Designing a nanobody against a transport-associated OB domain protein

The target is a transport-associated OB domain protein from Pseudomonadota: MNIIEKVDVTCVMVTHDQEEAMTMASRLAVMSEGKIVQIGTPGEVYEYPNSRFSAEFIGSTNLFEGRVVEDEPDHIFVESDDLEARMYVSHGVTGPLGMPVGISVRPERVHVSRDKPGSHHNWARGVVTDIAYMGSYSLYHVRLPSGKTVVSNLSSSHLLHDGAPSWNDDVFVSWSPASGVVLTQ

The starting nanobody, numbered sequentially rather than by an antibody scheme: EVQLVESGGGLVKPGGSLRLSCAASGFNFRYSIMAWFRQAPGKEREFVSAIHSSGRTDYADSVKGRFTISRDNAKNSLYLQMNSLRAEDTAVYYCARAKPLGGVYEPEDYDYWGQGTLVTVSS

Backbone model:
Amino acid sequence: MNIIEKVDVTCVMVTHDQEEAMTMASRLAVMSEGKIVQIGTPGEVYEYPNSRFSAEFIGSTNLFEGRVVEDEPDHIFVESDDLEARMYVSHGVTGPLGMPVGISVRPERVHVSRDKPGSHHNWARGVVTDIAYMGSYSLYHVRLPSGKTVVSNLSSSHLLHDGAPSWNDDVFVSWSPASGVVLTQ
Amino acid sequence: EVQLVESGGGLVKPGGSLRLSCAASGFNFRYSIMAWFRQAPGKEREFVSAIHSSGRTDYADSVKGRFTISRDNAKNSLYLQMNSLRAEDTAVYYCARAKPLGGVYEPEDYDYWGQGTLVTVSS
């Protein structure tokens, strides 16, 4: 965007190229069927999607469908058929028990290990079904007993530290309570 | 106070059937994960079956196809229908409530337990 930088103007760019949008725009709008679904900085839209559409459209995500089974001011518990264990989400969402929700967790927030995670982590058991080497990181695909595939973006520095999971290993995927974004739409 | 009271145990012949019940009180049963565990003499307590608030069920491989877990939220009751019973099913059966956070397959995942009901499968 050389011309924009030189003339200091507001520019509206329409693109279906996500990399272009995320790297060049100071603000972006995610649109569907002629309507703005979400608007904000690239970081805001990526990290805090406001809907399942935004979460799945921008970048990659793990989307878990479930229902609220405990609701407190500072957290919720969500029960999902995709997972053995309830999810703990460490920010409040006001709503009735039983309310359907989606939980979006970005692959870079998901850890994969042969060892069970410590207490207070969200987790699931699974089997490594694919590993894609991307240089600075690897994409792990882990199939859960439910049939769900969870994707983890595991950094190469972590992989150099001993015992990186291999194809067909039994593993745990895990993520912190703060890593899930609650989606009501 | 949380209370879990099992009933329905007894002596049956191999191939027979029993239905276990667990009466629950003192907590929000509708939104709890409930399970059956069993303990044979000289063995560790082992997972049998769990039922989630959604109605989703999980079973140990050894009982799949023979046992059916169910719940009645109006009566705060948990059930286990046991069919095609075998001598290896002989154990004390326990009703349990899962901790708010954790898995469902290990005894450590559960914070409240009933007193147990004995099931004996014998000729």
């Amino acid at each position: 965007m050389n011309i924009i930088e030189k003339v200091d103007v507001t520019c509206v760019m329409v693109t279906h190229d996500q990399e272009e949008a995320m790297t060049m725009a100071s603000r972006l709008a995610v649109m569907s069927e002629g309507k703005i679904v979400q608007i904000g900085t690239p970081g805001e839209v990526y990290e805090y999607p406001n809907s399942r559409f935004s979460a799945e459209f921008i970048g990659s995500t793990n989307l878990f469908e479930g229902r609220v089974v405990e609701d407190e001011p500072d957290h919720i518990f969500v029960e999902s058929d995709d997972l053995e264990a309830r999810m703990y989400v460490s920010h409040g969402v006001t709503g009735p028990l039983g309310m359907p929700v989606g939980i979006s967790v970005r692959p870079e927030r998901v850890h994969v290990s042969r060892d069970k995670p410590g207490s207070h982590h969200n987790w699931a058991r699974g089997v490594v079904t694919d590993i894609a080497y991307m240089g600075s990181y690897s994409l792990y695909h882990v199939r859960l007993p439910s049939g769900k595939t969870v994707v983890s973006n595991l950094s190469s520095s972590h992989l150099l530290h001993d015992g990186a999971p291999s194809w067909n290993d039994d593993v745990f995927v895990s993520w912190s309570p703060a890593s899930g974004v609650v989606l009501t739409q | 106070e949380v209370q879990l009271v099992e009933s329905g145990g007894g002596l049956v012949k191999p191939g027979g059937s029993l239905r276990l019940s667990c009466a629950a009180s003192g907590f929000n049963f509708r939104y709890s994960i409930m399970a059956w565990f069993r303990q044979a003499p000289g063995k560790e307590r082992e997972f049998v079956s769990a039922i989630h608030s959604s109605g989703r069920t999980d079973y140990a491989d050894s009982v799949k196809g023979r046992f059916t877990i169910s719940r009645d939220n109006a009566k705060n009751s948990l059930y286990l229908q046991m069919n095609s019973l075998r001598a290896e099913d002989t154990a004390v059966y326990y009703c349990a409530r899962a901790k708010p956070l954790g898995g469902v397959y290990e005894p450590e995942d559960y914070d409240y337990w009933g007193q147990g009901t004995l099931v004996t499968v014998s000729s």

All structures and binding effects described here are computed, not measured.

Would ordering p.Ser53Gln give a better binder than the starting nanobody? Yes, a better one is predicted. The start has no reliable placement on the target, whereas the variant docks with Gln53, in its CDR2 loop, against target Val69. The longer side chain may supply a foothold by reaching this nonpolar strand residue. The variant becomes the incumbent, the design on which further mutations are made.

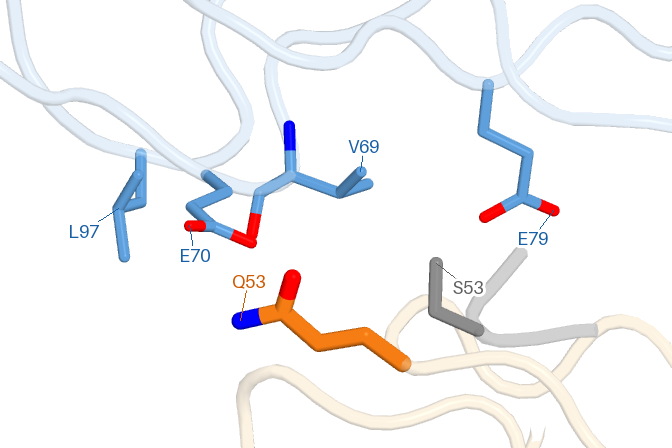
The p.Ser53Gln site, with the old side chain gray, the new one orange, and target Val69, Glu70, Glu79 and Leu97 blue. The close-ups each come from a single predicted structure, whose polar contacts are dashed; a bond that most other predictions lack is treated as absent in the text.

What would you expect p.Asp58Tyr to do to binding, if anything? It is predicted to strengthen it. In CDR2, Asp58 has no lasting contact, and Tyr58 only grazes target Leu83 and Glu84. Nearby, binder His52 gains hydrogen bonds to target Glu79 and the Glu84 backbone, and binder Arg56 gains one to the target Asp81 backbone, although some packing on both glutamates is lost. Removing a negative charge may help CDR2 settle on this acidic surface. The mutation is kept.

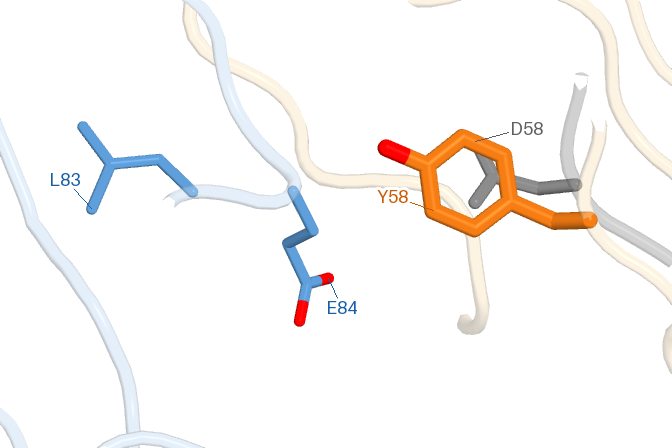
The p.Asp58Tyr site with target Leu83 and Glu84.

Does combining p.Arg56Gly, p.Tyr58Asn and p.Glu106Asp make the binder stickier? No, it is modelled as about equally sticky. Gly56 gives up arginine's hydrogen bonds to the backbone of target Ser80, Asp81 and Leu83, while the other two positions lose only glancing contacts. In CDR3, Val104 gains packing and Tyr105 a backbone hydrogen bond, both with target Glu84, which may offset the losses. The incumbent stays.

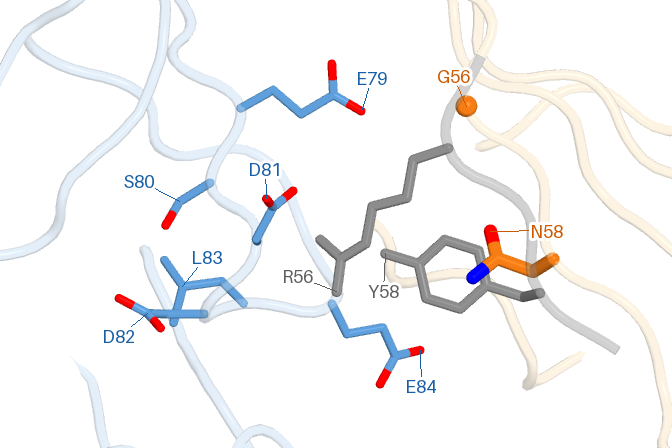
The p.Arg56Gly and p.Tyr58Asn sites with target Glu79 through Glu84.

What is the net effect of giving the incumbent p.Arg56Leu? A large loss in binding is predicted, and the variant has no dependable docking position. Leucine cannot donate arginine's hydrogen bonds to the target loop or complement the charge of target Asp81. Yet glycine is tolerated here alongside two other mutations, so lost bonds may not be the whole explanation. A bulky, greasy group against a polar loop may carry its own cost.

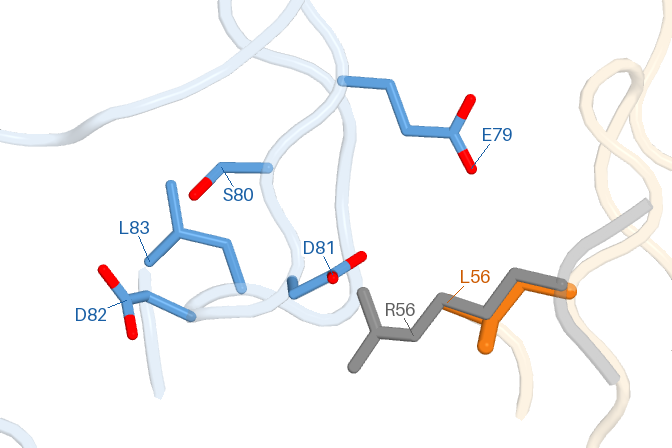
The p.Arg56Leu site with target Glu79 through Leu83.

Would ordering p.Ser32Glu together with p.Arg56Leu give a better binder? No, the prediction is a far worse one, with no reliable placement. Ser32, in CDR1, has no stable contact to lose, while Arg56 again surrenders its hold on the target loop. Leucine alone is enough for a loss this large, and the added glutamate does not rescue it.

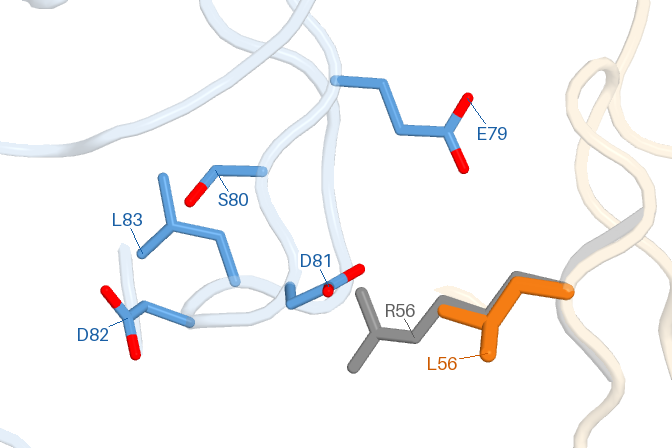
The p.Arg56Leu site, overlaid on the incumbent's pose, with target Glu79 through Leu83.

What should p.Leu101Thr do to the strength of binding? It is expected to weaken it greatly. Leu101, in CDR3, rests against target Phe77, Tyr88 and His120, and its backbone hydrogen bonds to target Trp123. With threonine, no convincing complex forms in the model. A shorter, more polar side chain probably cannot cover these aromatic rings as leucine does.

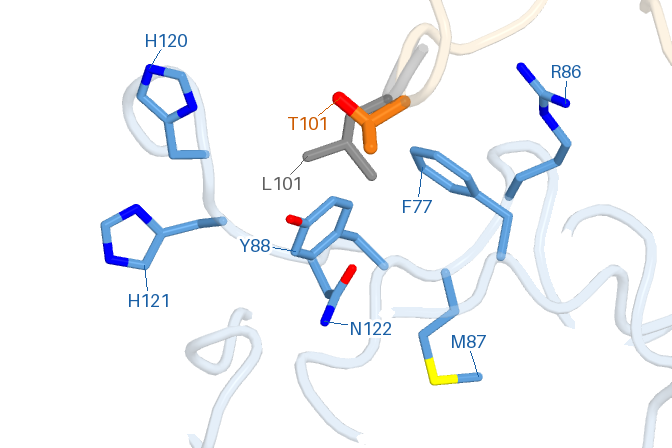
The p.Leu101Thr site with target residues including Phe77, Arg86, Tyr88 and His120.

Do p.Arg56Ser, p.Leu101Asp and p.Gly103Tyr make the nanobody stickier? No, it is predicted to be far less sticky, and its placement becomes uncertain. Ser56 lacks arginine's reach, Asp101 brings a charge to the aromatic patch, and Tyr103 adds a ring where glycine skims target Glu84, Ala85 and Trp123. Any of these could hurt, and their effects cannot be separated.

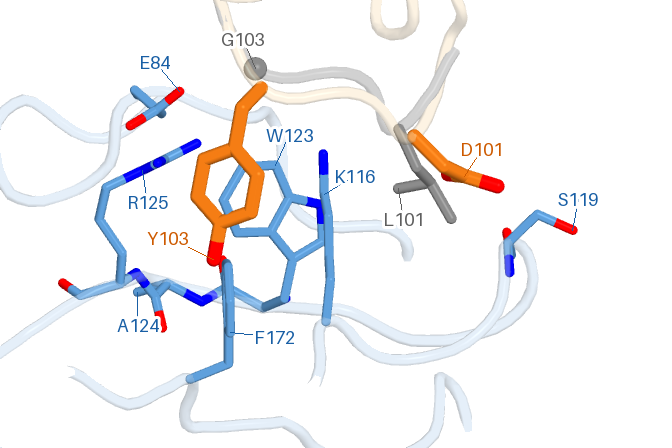
The p.Leu101Asp and p.Gly103Tyr sites, overlaid on the incumbent's pose, with target residues including Glu84, Trp123 and Arg125.

What is the net effect of p.Ser32Glu by itself? Essentially none is predicted. Serine makes no lasting contact, and glutamate only brushes target Arg86. Opposite charges that meet so loosely probably gain little over staying in water. This also points to binder Leu56 as the problem in the earlier pair. The incumbent keeps Ser32.

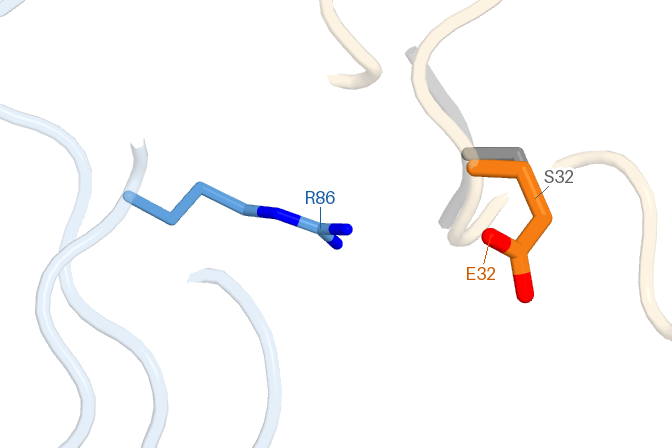
The p.Ser32Glu site with target Arg86.

Would a variant carrying p.Tyr31Phe, p.Pro100Leu and p.Tyr105Trp be a better binder? No, it is computed to be far worse. In the incumbent, Tyr31 lies against target Leu97, Pro100 against target Phe77, and Tyr105 against target Glu84. The first two also make backbone hydrogen bonds to target Arg86. The variant has no trustworthy docked structure, so its contacts cannot show which mutation is responsible.

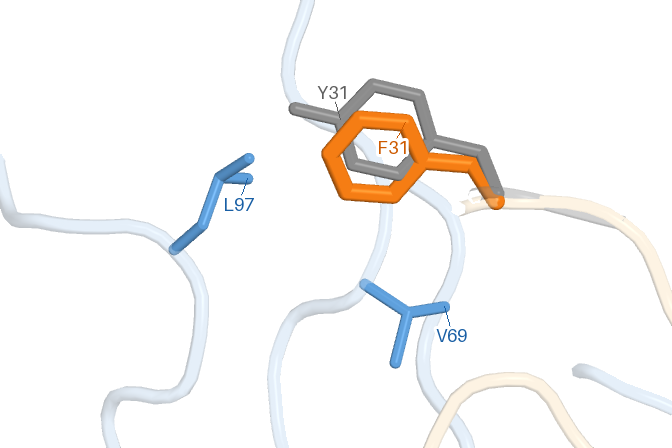
The p.Tyr31Phe site, overlaid on the incumbent's pose, with target Val69 and Leu97.

What would you expect from p.Arg56Leu paired with p.Val104Pro? Much weaker binding is predicted, with no settled position on the target. Binder Val104 hydrogen bonds through its backbone to target Glu84, and proline, which lacks an amide hydrogen and restricts the backbone, could disturb that bond. Since Leu56 is already damaging alone, proline's own cost remains unknown.

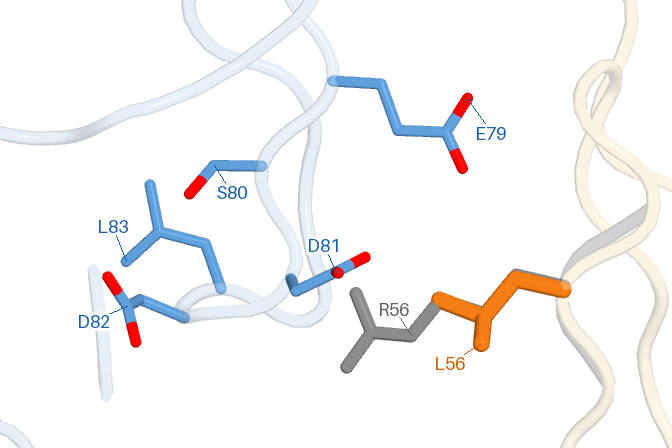
The p.Arg56Leu site in this variant, overlaid on the incumbent's pose, with target Glu79 through Leu83.

Does p.Pro100Leu alone make the binder stickier? No, it is modelled as far less sticky and no longer docks reliably. Binder Pro100 sits against target Phe77 and makes a backbone hydrogen bond to target Arg86. Leucine is also nonpolar, so the likely difference is proline's compact ring and the shape it imposes on CDR3. This mutation could by itself account for the loss in the earlier triple that contains it.

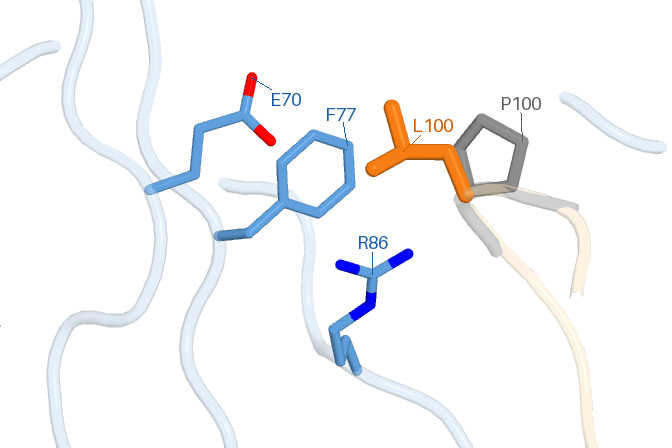
The p.Pro100Leu site, overlaid on the incumbent's pose, with target Glu70, Phe77 and Arg86.

What is the net effect of introducing p.Lys99Ala and p.Gly103Arg? The prediction is a large loss in binding, without a clear docking position. Binder Lys99 has no persistent target contact, while Gly103 lies close to target Glu84, Ala85 and Trp123. Both variants with a large residue at 103 fare badly, suggesting limited room or a need for glycine's flexibility. Neither isolates that change, however, and Lys99 could matter indirectly.

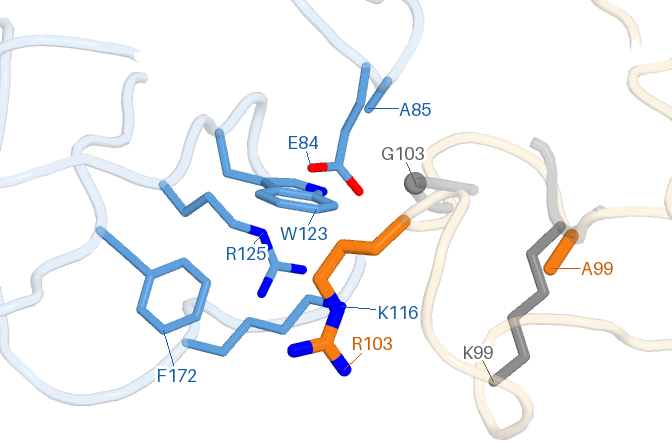
The p.Gly103Arg and p.Lys99Ala sites, overlaid on the incumbent's pose, with target residues including Glu84, Ala85 and Trp123.

Would ordering p.Tyr31Arg, p.Ile33Arg and p.Leu101Ile together give a better binder? No, a far worse one is predicted, with no dependable placement. In CDR1, Tyr31 and Ile33 both contact target Arg86, so two new positive charges there may be repelled. Binder Ile101 stays nonpolar but branches nearer the backbone than leucine, which could spoil the fit against target Phe77 and Tyr88. The loss cannot be assigned to any one mutation.

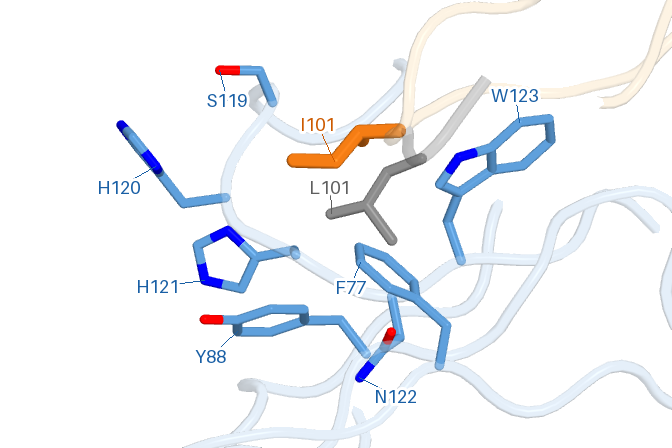
The p.Leu101Ile site, overlaid on the incumbent's pose, with target residues including Phe77, Tyr88, His120 and Trp123.

What would you expect p.His52Tyr, p.Tyr58His and p.Tyr105Trp to do to binding? Together they are predicted to strengthen it. Tyr52 loses histidine's hydrogen bond to target Glu79 but still lies against that residue and bonds to the target Glu84 backbone. His58 gives up tyrosine's faint contacts, Trp105 leans on target Glu84 as tyrosine does, and binder Tyr31 picks up contact with target Glu70. The larger ring at 52 may fit better, but the contacts do not clearly explain the gain. All three mutations pass into the new incumbent.

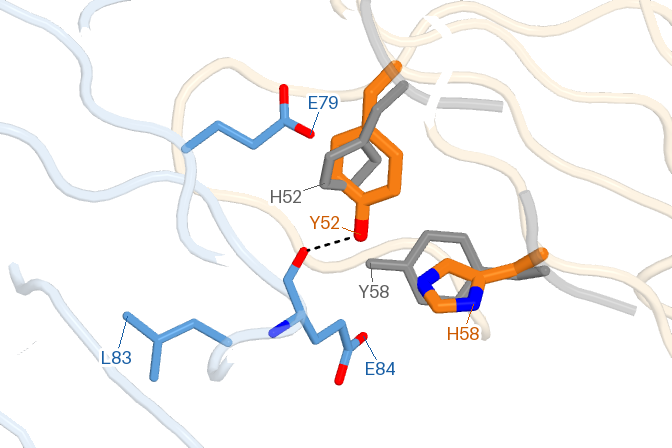
The p.His52Tyr and p.Tyr58His sites with target Glu79, Leu83 and Glu84.

Do p.Gln53Ser and p.Trp105Tyr, which restore two starting residues, make the binder stickier? Yes, it is modelled as stickier. Ser53 trades glutamine's contact with target Val69 for side-chain and backbone hydrogen bonds to target Glu79, while Tyr105 stays against target Glu84. Binder Tyr31 shifts from target Glu70 to Val69 and bonds to the target Leu97 backbone, and binder Leu101 gains contact with target Arg86, though binder Ser54 and Pro100 each lose a hydrogen bond. Since glutamine beats serine in the starting nanobody, the preference at 53 may depend on its neighbours, or the gain may come from position 105. Both mutations are kept.

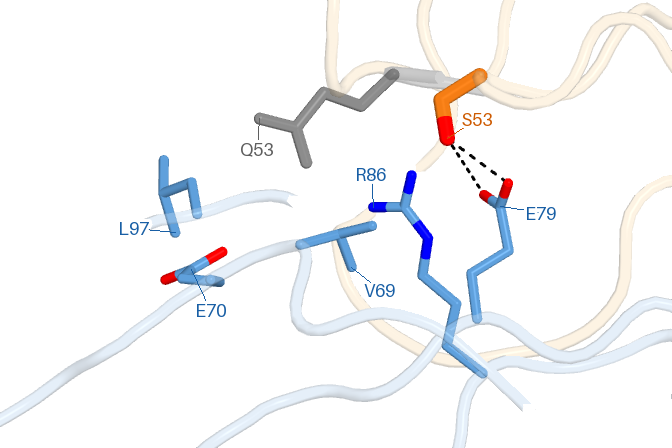
The p.Gln53Ser site with target Val69, Glu70, Glu79, Arg86 and Leu97.

What is the net effect of p.Tyr52Lys, p.Leu101Trp and p.Gly102Glu? A net loss in binding is predicted. Lys52 lets go of target Glu84 and bonds to the backbone of target Ser80 and Leu83, while binder Arg56 loses its bonds to those same residues and its salt bridge with target Asp81. The two positive side chains may be competing for one loop. Trp101 reaches further, to target His120, His121, Asn122 and Pro177, and Glu102 touches as lightly as glycine does, but the wider contact does not bring a better result. The incumbent stays.

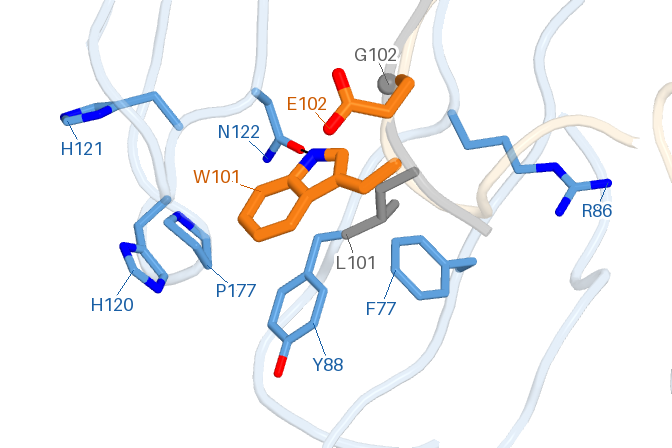
The p.Leu101Trp and p.Gly102Glu sites with target residues including Phe77, Arg86, Tyr88 and Asn122.

The best design overall, predicted to bind far better than the start and to dock reliably, differs from it only by p.His52Tyr and p.Asp58His: EVQLVESGGGLVKPGGSLRLSCAASGFNFRYSIMAWFRQAPGKEREFVSAIYSSGRTHYADSVKGRFTISRDNAKNSLYLQMNSLRAEDTAVYYCARAKPLGGVYEPEDYDYWGQGTLVTVSS

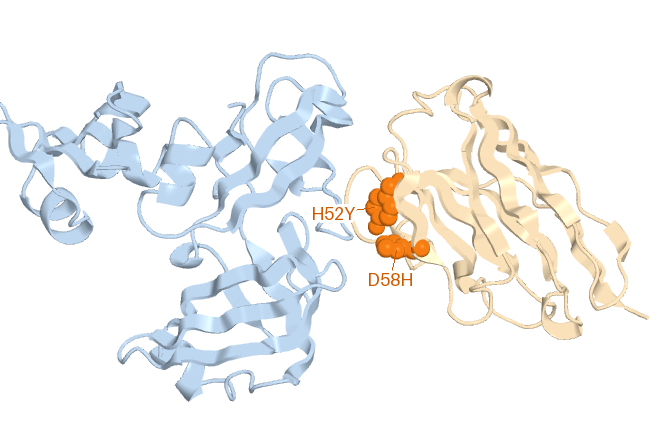
The whole final complex, with the target pale blue, the binder pale orange, and the changed side chains Tyr52 and His58 as orange spheres.

Against this target, the predictions favor a CDR2 that offers hydrogen bonds and a positive charge to the acidic stretch from target Glu79 to Glu84. Binder Tyr52 lays a ring against both glutamates, the small, polar Ser53 and Ser54 bond to target Glu79, and Arg56 holds the loop backbone and pairs with target Asp81. Binder position 58 seems to need no direct contact, and a neutral residue does better there than aspartate.

In CDR3, they favor a compact Pro100 and a nonpolar Leu101 on the aromatic patch formed by target Phe77 and Tyr88, with binder Val104 and Tyr105 resting on target Glu84. In CDR1, the aromatic Tyr31 covers target Val69, Leu97 and Gly98, while the nonpolar Ile33 lies against target Arg86. The clearest things to avoid in the binder are leucine at 56 or 100 and threonine at 101, each predicted to be very damaging alone. Bulk at 103, lysine at 52 and arginine at 31 or 33 are also suspect, though they appear only alongside other mutations.